User: The target is an unannotated protein from an Actinomycetes bacterium: MVVTNSLSLASRIGETSTPVFFLGGRIRSTTLSAVGSKTVDDLLTYKAQIAFLGANGIDLESGFTTVDPDEAAVKRVMIKNATETIVLADNSKFGSSYSALFAGFENIDRLVTDVDADPAHVEALTDKGIEVVLA
The starting nanobody, numbered sequentially along its chain, is: EVQLQESGGGLVQAGGSLRLSCAASGRTRIFRVMGWFRQAPGKEREFVAEIQGAKDLPYYADSVKGRFTISRDNAKNTVYLQMNSLKPEDTAVYYCAAKQTRYSTDYYWGQGTQVTVSS

Modelled complex:
Amino acid sequence: MVVTNSLSLASRIGETSTPVFFLGGRIRSTTLSAVGSKTVDDLLTYKAQIAFLGANGIDLESGFTTVDPDEAAVKRVMIKNATETIVLADNSKFGSSYSALFAGFENIDRLVTDVDADPAHVEALTDKGIEVVLA
Amino acid sequence: EVQLQESGGGLVQAGGSLRLSCAASGRTRIFRVMGWFRQAPGKEREFVAEIQGAKDLPYYADSVKGRFTISRDNAKNTVYLQMNSLKPEDTAVYYCAAKQTRYSTDYYWGQGTQVTVSS
């Protein structure tokens, strides 16, 4: 079973035999994701084993950020209600910091990034306790 | 280099309590997995308890559930084992163990601390 606020992901999974619960709300056109208080309130009723999160920026001093505070609020609840947290972000997100922080390094178990990630960034995140996977 | 320093072992009568501590130091600043193994004379080292992941989830061997409690301080470089209702069968050398992440395969080991439970 999958719980998502992503319209595109919900549509794809809905065509499969995998059960999906779509969290509705105001859709952000740039991400096609539902946000807002209704989305957050609905998400608080779920527990998950694994949360998968994107990020717009990964800054070694401040943590994981996104451009939109409403998306950050949804991500913070996803982290709170999951046993394991995984960020998916390509190497271009390193060194950037945006206005809405959604996680510190202590909140994330694993980062999946591409093979071109700078080894110095990988080592720094590993030292903070994050398992970095190059894919 | 990574070093694990155990403390708190000793002699106690059955039914008593002890609290073990383990502090980690060295090049790795954060261990996501810390815990305890024990080894009685003539036996293989066995799992006792560990705490792991960003959420500090505790895991226990069946033989110690309900009697032992594992915890970690806010800095996450020190792990504690509160041992209550101790039995003579708990007599062993207790080893602190740590892994950098829950996905790592190799443990770092402490030198061990003796716990002796007299009947």

Model: All structures and binding effects here are computed from modelled interfaces, not measured.

User: The first design puts threonine in place of both Ile30 and Ala54, and glutamine in place of Tyr103. On the target, Ile30 touches Lys128, Ala54 meets Asn107 and Asp109, and Tyr103 contacts Glu84, Asp109, Arg110 and Glu131. Would you expect these replacements to help engagement?

Model: Yes, they should help, and this becomes the reference, the best design so far. Thr30 makes a backbone hydrogen bond with target Asp127. Thr54 reaches target Ile108 and adds a hydrogen bond to Asp109, while Gln103 concentrates on target Glu131. Small polar side chains plausibly suit this polar surface, though no replacement can be credited alone.

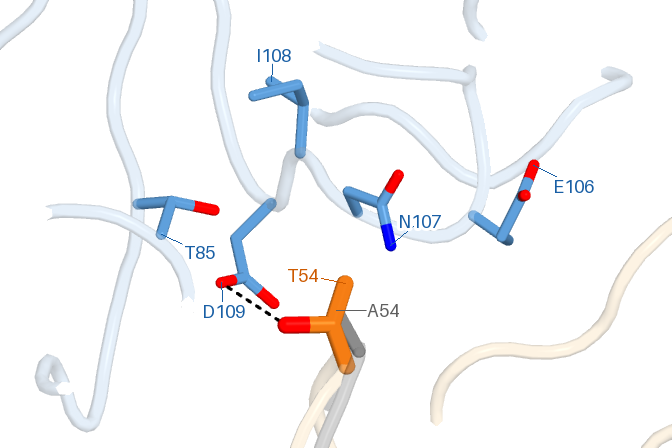
Threonine in place of Ala54 near target Asn107, Ile108 and Asp109, with the old side chain gray, the new one orange and target residues blue. The close-ups each come from a single predicted structure, whose polar contacts are dashed; the text follows the consensus of the predictions, so the two can differ.

User: Take isoleucine in place of Thr54, aspartate in place of Gln100 and asparagine in place of Arg102. Thr54, Gln100 and Arg102 bond to target Asp109, Asp127 and Glu84, respectively. Is this a predicted gain in affinity?

Model: No, predicted affinity falls sharply, and the binder cannot be placed reliably. Isoleucine lacks threonine's hydroxyl, and Asp100 may be repelled by target Asp127.

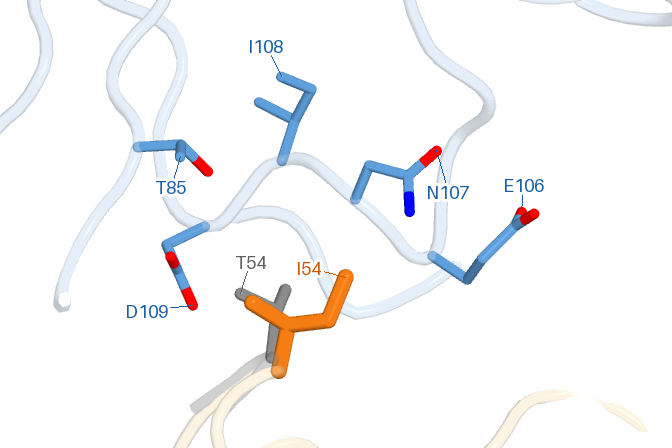
Isoleucine in place of Thr54, overlaid on the earlier pose, near target Asn107 and Asp109.

User: Consider isoleucine in place of Arg29, leucine in place of Phe31 and arginine in place of Gln100. Arg29 grazes target Asp127, Phe31 has no lasting contact, and Gln100 hydrogen-bonds to target Thr126 and Asp127. With only these differences from the reference, would predicted binding stay the same?

Model: No, it would increase, making this the new reference. Arg100 forms salt bridges with target Glu123 and Asp127. Ile29 rests against that aspartate, and binder Arg27 now pairs with it too, while Leu31 makes no stable contact. Positive charge facing this acidic helix is a likely contributor.

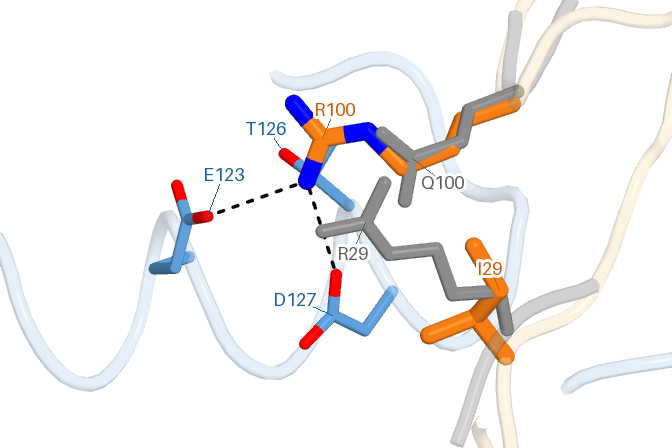
Arginine in place of Gln100 and isoleucine in place of Arg29, near target Glu123, Thr126 and Asp127.

User: Should I expect a boost from alanine in place of Thr54 and glutamine in place of Arg100? Thr54 lies along target Glu106 to Asp109, and Arg100 pairs with target Glu123 and Asp127.

Model: No, expect a decline. Ala54 keeps only its contact with target Asn107 and its backbone bond to Asp109. Gln100 hydrogen-bonds to target Asp127 but cannot form salt bridges. Either loss could matter, so the reference stays.

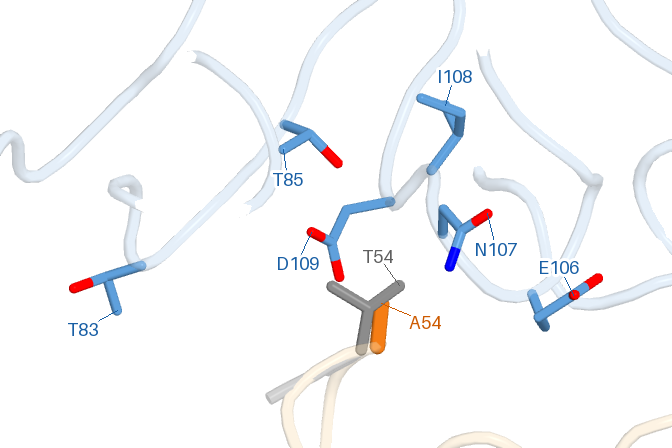
Alanine in place of Thr54, near target Glu106 to Asp109.

User: What about tryptophan in place of Thr30 and lysine in place of Arg102? Thr30 sits against target Asp127, Lys128 and Gly129, and Arg102 pairs with target Glu84 near Arg110. Would you expect better engagement?

Model: No, this should hinder it severely, and no dependable pose emerges. Tryptophan may be too bulky where the binder's first loop, CDR1, runs close to the target backbone.

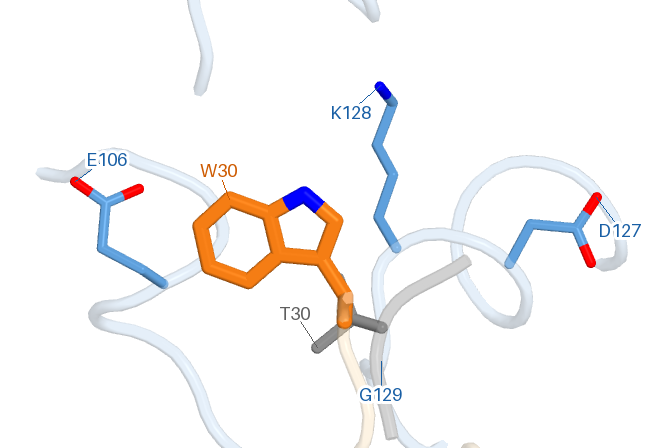
Tryptophan in place of Thr30, near target Asp127, Lys128 and Gly129.

User: In the second loop, CDR2, take asparagine in place of Gly53, tyrosine in place of Lys55 and proline in place of Leu57. Gly53 brushes target Asp109, Lys55 bonds to the backbone of target Ile79 and Ala82, and Leu57 touches target Thr83. Does predicted affinity improve?

Model: No, it is predicted to drop steeply, with the binding position uncertain. Lysine's amine suits the exposed carbonyls at a helix end, and tyrosine probably cannot stand in for it. The other replacements could also distort the loop.

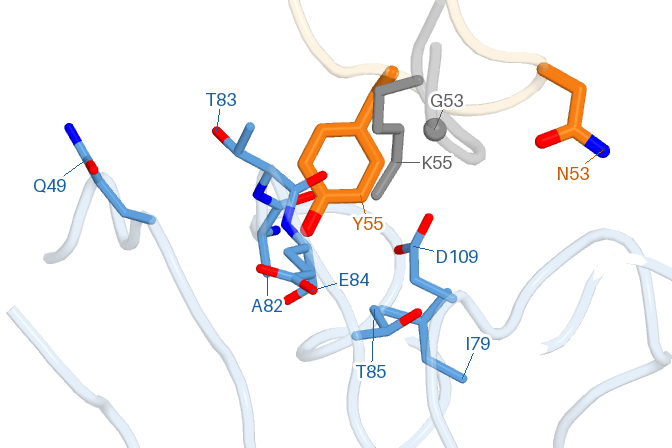
Tyrosine in place of Lys55 and asparagine in place of Gly53, overlaid on the earlier pose, near target Ile79, Ala82 and Asp109.

User: Suppose the only differences are glycine in place of Lys55 and methionine in place of Arg102, which contact target Ile79, Ala82 and Thr83, and target Glu84, respectively. Would predicted binding hold steady?

Model: No, it would decrease greatly, leaving no trustworthy pose. Glycine has no side chain to reach the target helix, a plausible cause, though methionine's share is unknown.

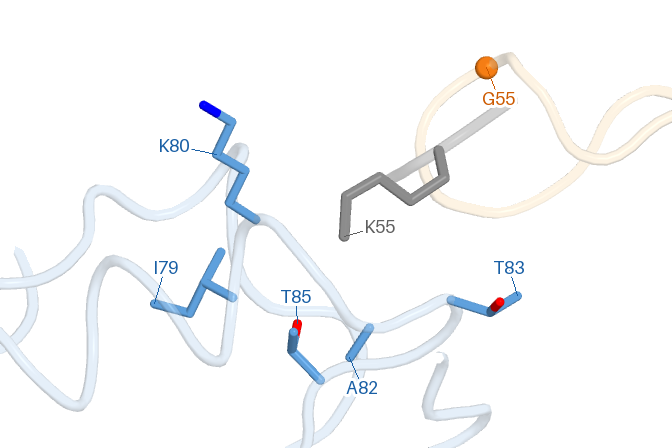
Glycine in place of Lys55, overlaid on the earlier pose, near target Ile79, Ala82 and Thr83.

User: Should I expect a boost from asparagine in place of Thr54, glutamate in place of Leu57 and proline in place of Arg102? The old residues meet target Asp109, Thr83 and Glu84, respectively.

Model: No, expect a large decline and an unresolved pose. Asparagine may not reproduce threonine's fit, Glu57 brings negative charge toward an acidic region, and proline could bend the third loop, CDR3.

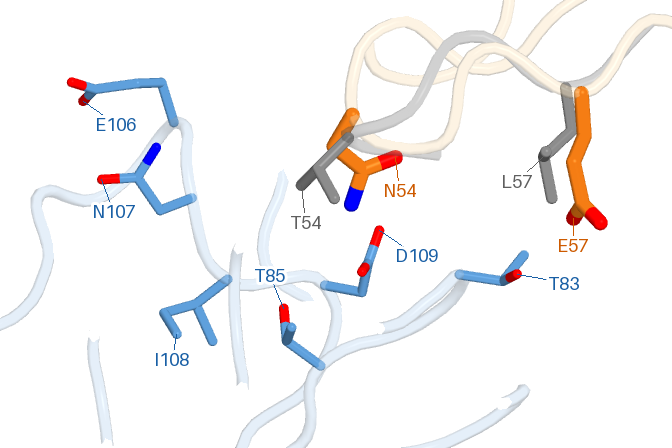
Asparagine in place of Thr54 and glutamate in place of Leu57, overlaid on the earlier pose, near target Thr83 and Asp109.

User: Take glutamine in place of Arg27, proline in place of Thr30 and tryptophan in place of Arg32. Arg27 and Thr30 bond to target Asp127. Arg32 pairs with target Asp109 and bonds to the backbone of Phe105, Ile108, Lys128 and Gly129. Would you expect this to help engagement?

Model: No, it should hinder it greatly, and the modelled placement is unreliable. Tryptophan cannot supply arginine's charge or fan of hydrogen-bond donors, and proline has no backbone NH to donate. Both probably disrupt CDR1's hold.

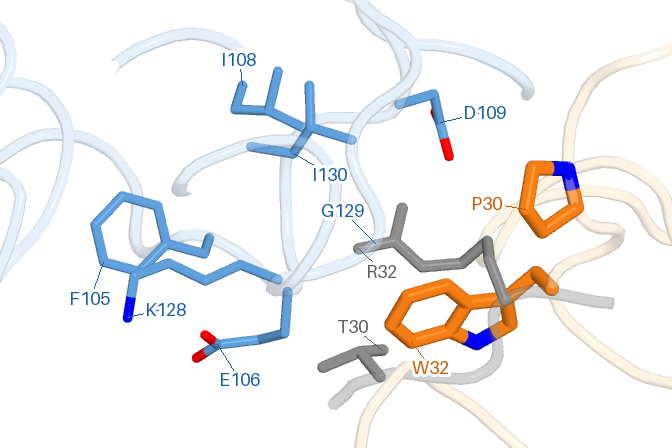
Tryptophan in place of Arg32 and proline in place of Thr30, near target Phe105, Asp109 and Lys128.

User: With those same starting contacts, is a gain in affinity predicted for tyrosine in place of Arg27, isoleucine in place of Thr30 and asparagine in place of Arg32?

Model: No, predicted affinity is much lower, without a credible pose. The starting binder accommodates Ile30, so suspicion falls more on the lost arginines. Asparagine is neutral and probably too short to do Arg32's job.

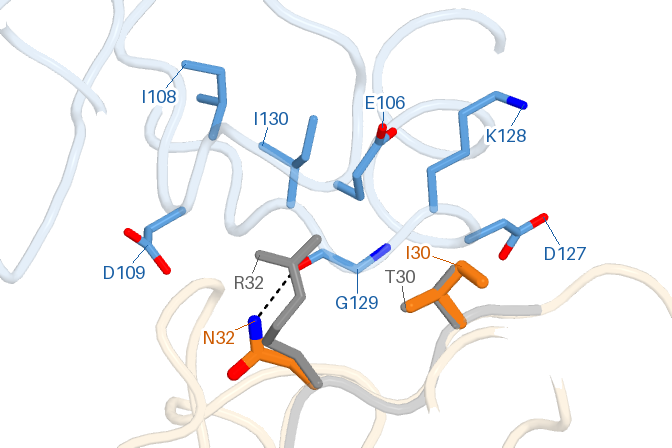
Asparagine in place of Arg32 and isoleucine in place of Thr30, near target Ile108, Asp109 and Lys128.

User: Consider aspartate in place of Thr30, tyrosine in place of Gly53 and serine in place of Thr54. Thr30 adjoins target Asp127, and the other two adjoin target Asp109. Would predicted binding be unchanged?

Model: No, it would fall substantially, with no clear docking position. Serine keeps a hydroxyl, but Tyr53 may crowd the interface and Asp30 may repel target Asp127.

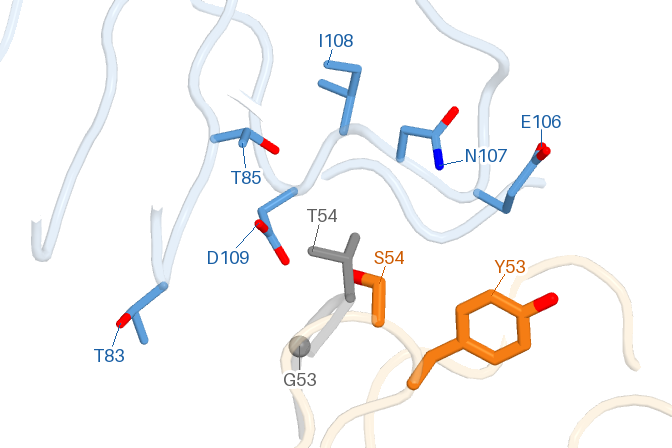
Serine in place of Thr54 and tyrosine in place of Gly53, overlaid on the earlier pose, near target Asn107 and Asp109.

User: Should I expect a boost from lysine in place of both Arg32 and Thr101, and asparagine in place of Arg100? Arg32 pairs with target Asp109, Arg100 with Glu123 and Asp127, and Thr101 lies along target Gly129 to Glu131.

Model: No, expect a steep decline and a doubtful pose. Lys32 keeps the charge but probably cannot span the same backbone carbonyls. Asn100 also gives up its charge, so the causes cannot be separated.

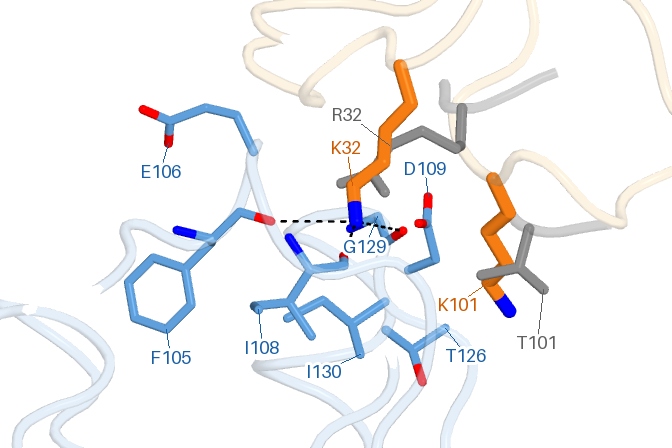
Lysine in place of Arg32 and Thr101, near target Ile108, Asp109 and Gly129.

User: Take valine in place of Ile29, glycine in place of Arg32 and proline in place of Arg102, which touch target Asp127, Asp109 and Glu84, respectively. Would you expect stronger engagement?

Model: No, it should be far weaker, and the complex is poorly defined. Valine is a modest trim, whereas glycine removes the side chain behind Arg32's whole network. That seems the likelier cause, possibly alongside Pro102.

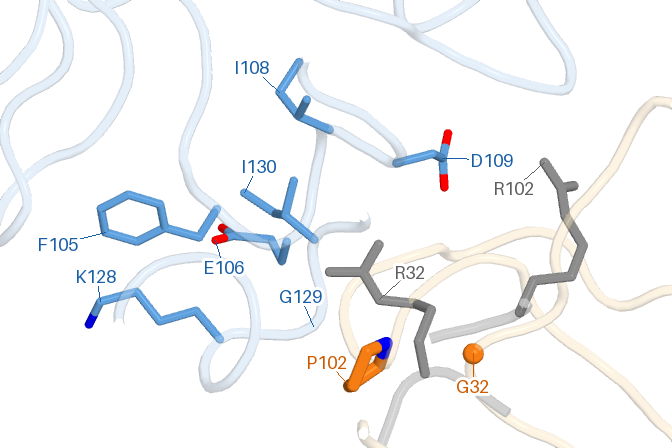
Glycine in place of Arg32 and proline in place of Arg102, with target Phe105, Ile108 and Asp109.

User: Is affinity predicted to rise with asparagine in place of Thr30, arginine in place of Thr54 and leucine in place of Arg100? The old residues contact target Asp127 to Gly129, Glu106 to Asp109, and Glu123 and Asp127, respectively.

Model: No, predicted affinity drops heavily, and no pose is convincing. Leu100 cannot form salt bridges, and Arg54 may be too long for threonine's niche despite the acids nearby.

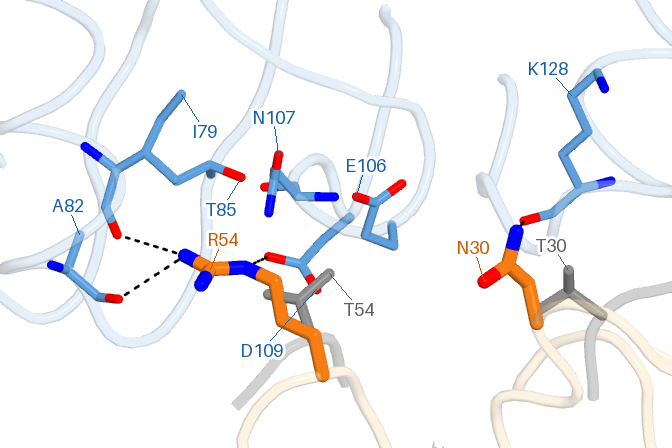
Arginine in place of Thr54 and asparagine in place of Thr30, near target Asn107, Asp109 and Lys128.

User: Suppose the only differences are lysine in place of Arg102 and glutamate in place of Ser104. Arg102 pairs with target Glu84 but lies near the like-charged Arg110, and Ser104 has no consistent contact. Would predicted binding remain the same?

Model: No, it would increase, and this becomes the reference. Lys102 loses the salt bridge and remains near target Arg110, while Glu104 only skims target Thr126, so the contacts do not explain the gain. Lysine's acceptance here does point to Trp30 as the problem in their earlier pairing.

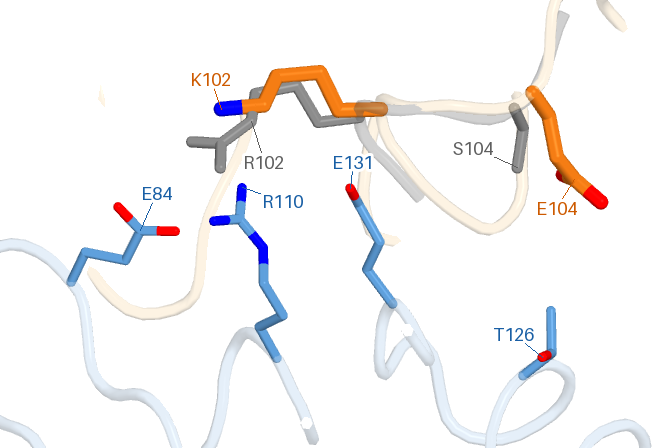
Lysine in place of Arg102 and glutamate in place of Ser104, near target Glu84, Arg110 and Thr126.

User: Should I expect a boost from methionine in place of Thr30 and lysine in place of Arg100? Thr30 meets target Asp127 to Gly129, and Arg100 contacts target Glu123, Thr126 and Asp127.

Model: No, expect a large decline. Met30 preserves threonine's contacts, and Lys100 still reaches target Thr126 and Asp127 but loses Glu123. Arginine's broader charged tip may be needed to bridge both acids, though methionine could also contribute.

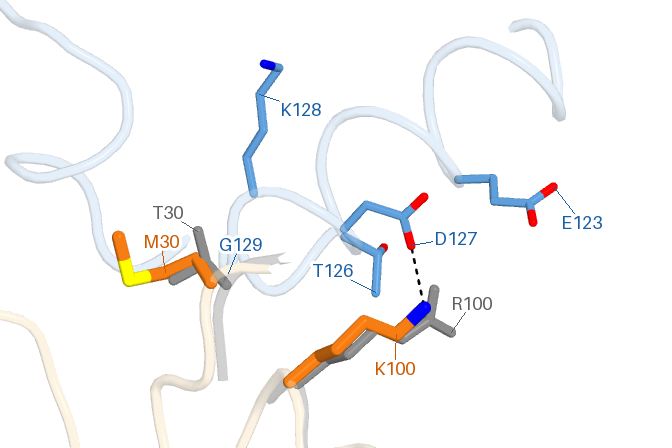
Lysine in place of Arg100 and methionine in place of Thr30, near target Glu123, Asp127 and Lys128.

User: Would you expect phenylalanine in place of Ile29 and glutamine in place of Arg100 to help engagement? Both old residues touch target Asp127, and Arg100 also pairs with Glu123.

Model: No, they should hinder it markedly. Phe29 still touches target Asp127, and Gln100 hydrogen-bonds to target Thr126 and Asp127. However, the salt bridges from binder positions 100 and 27 disappear, probably loosening the hold on the acidic helix.

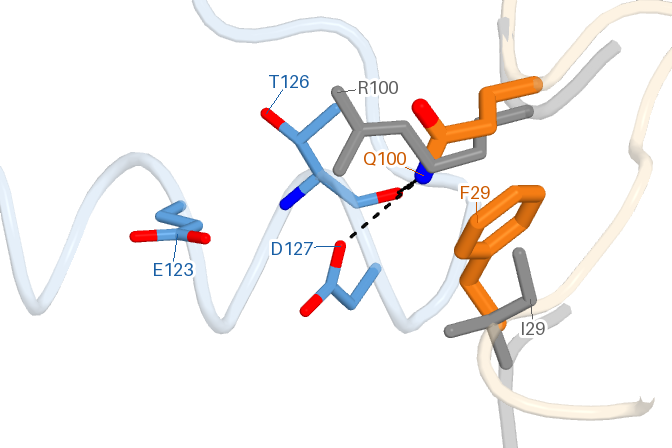
Glutamine in place of Arg100 and phenylalanine in place of Ile29, near target Glu123, Thr126 and Asp127.

User: Take arginine in place of Ile29, alanine in place of Thr54 and glutamate in place of Thr101. The old residues touch target Asp127, Glu106 to Asp109, and Gly129 and Glu131, respectively. Is this a predicted gain in affinity?

Model: No, predicted affinity is greatly reduced, and the pose is uncertain. The starting binder docks with Arg29 and Ala54, so Glu101, possibly repelled by target Glu131, is the main suspect.

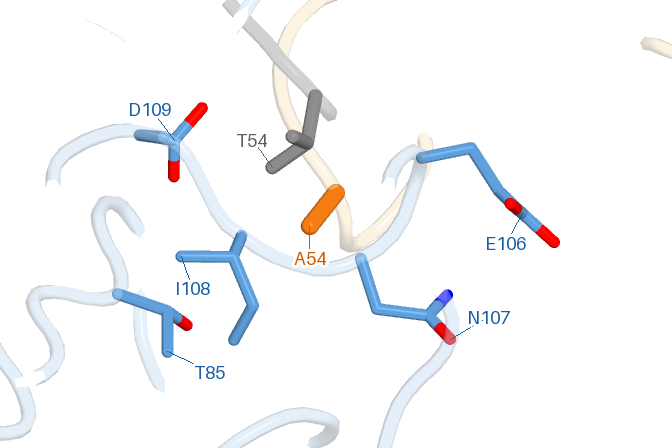
Alanine in place of Thr54, near target Asn107, Ile108 and Asp109.

User: Which design is best overall, and what does this target want?

Model: The reference carrying Lys102 and Glu104 is best, with a confidently modelled interface and far better predicted binding than the start. It also retains Ile29, Thr30, Leu31, Thr54, Arg100 and Gln103: EVQLQESGGGLVQAGGSLRLSCAASGRTITLRVMGWFRQAPGKEREFVAEIQGTKDLPYYADSVKGRFTISRDNAKNTVYLQMNSLKPEDTAVYYCAAKRTKQETDYYWGQGTQVTVSS

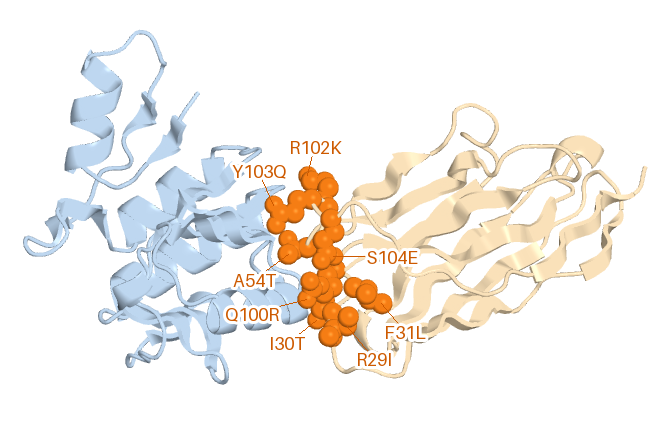
The final complex, with the target pale blue, the binder pale orange and side chains that differ from the start as orange spheres.

The predictions favor positive side chains that reach the target's acids and exposed backbone. Binder Arg32 ties target Asp109 to the surrounding carbonyls, Arg100 spans target Glu123 and Asp127 with Arg27 alongside, and Lys55 meets the helix end at target Ile79 and Ala82. Lysine appears a poor substitute at binder positions 32 and 100.

Between these anchors, the predictions favor compact binder residues: threonine at 30, 54 and 101, and glycine at 53. Binder Ile29 and Leu57 add packing, and Gln103 meets target Glu131. The models argue against bulk at binder positions 30, 53 and 54, prolines in the contact loops, and acids facing target Asp127 or Glu131. Because every design changes several residues together, these preferences remain inferences.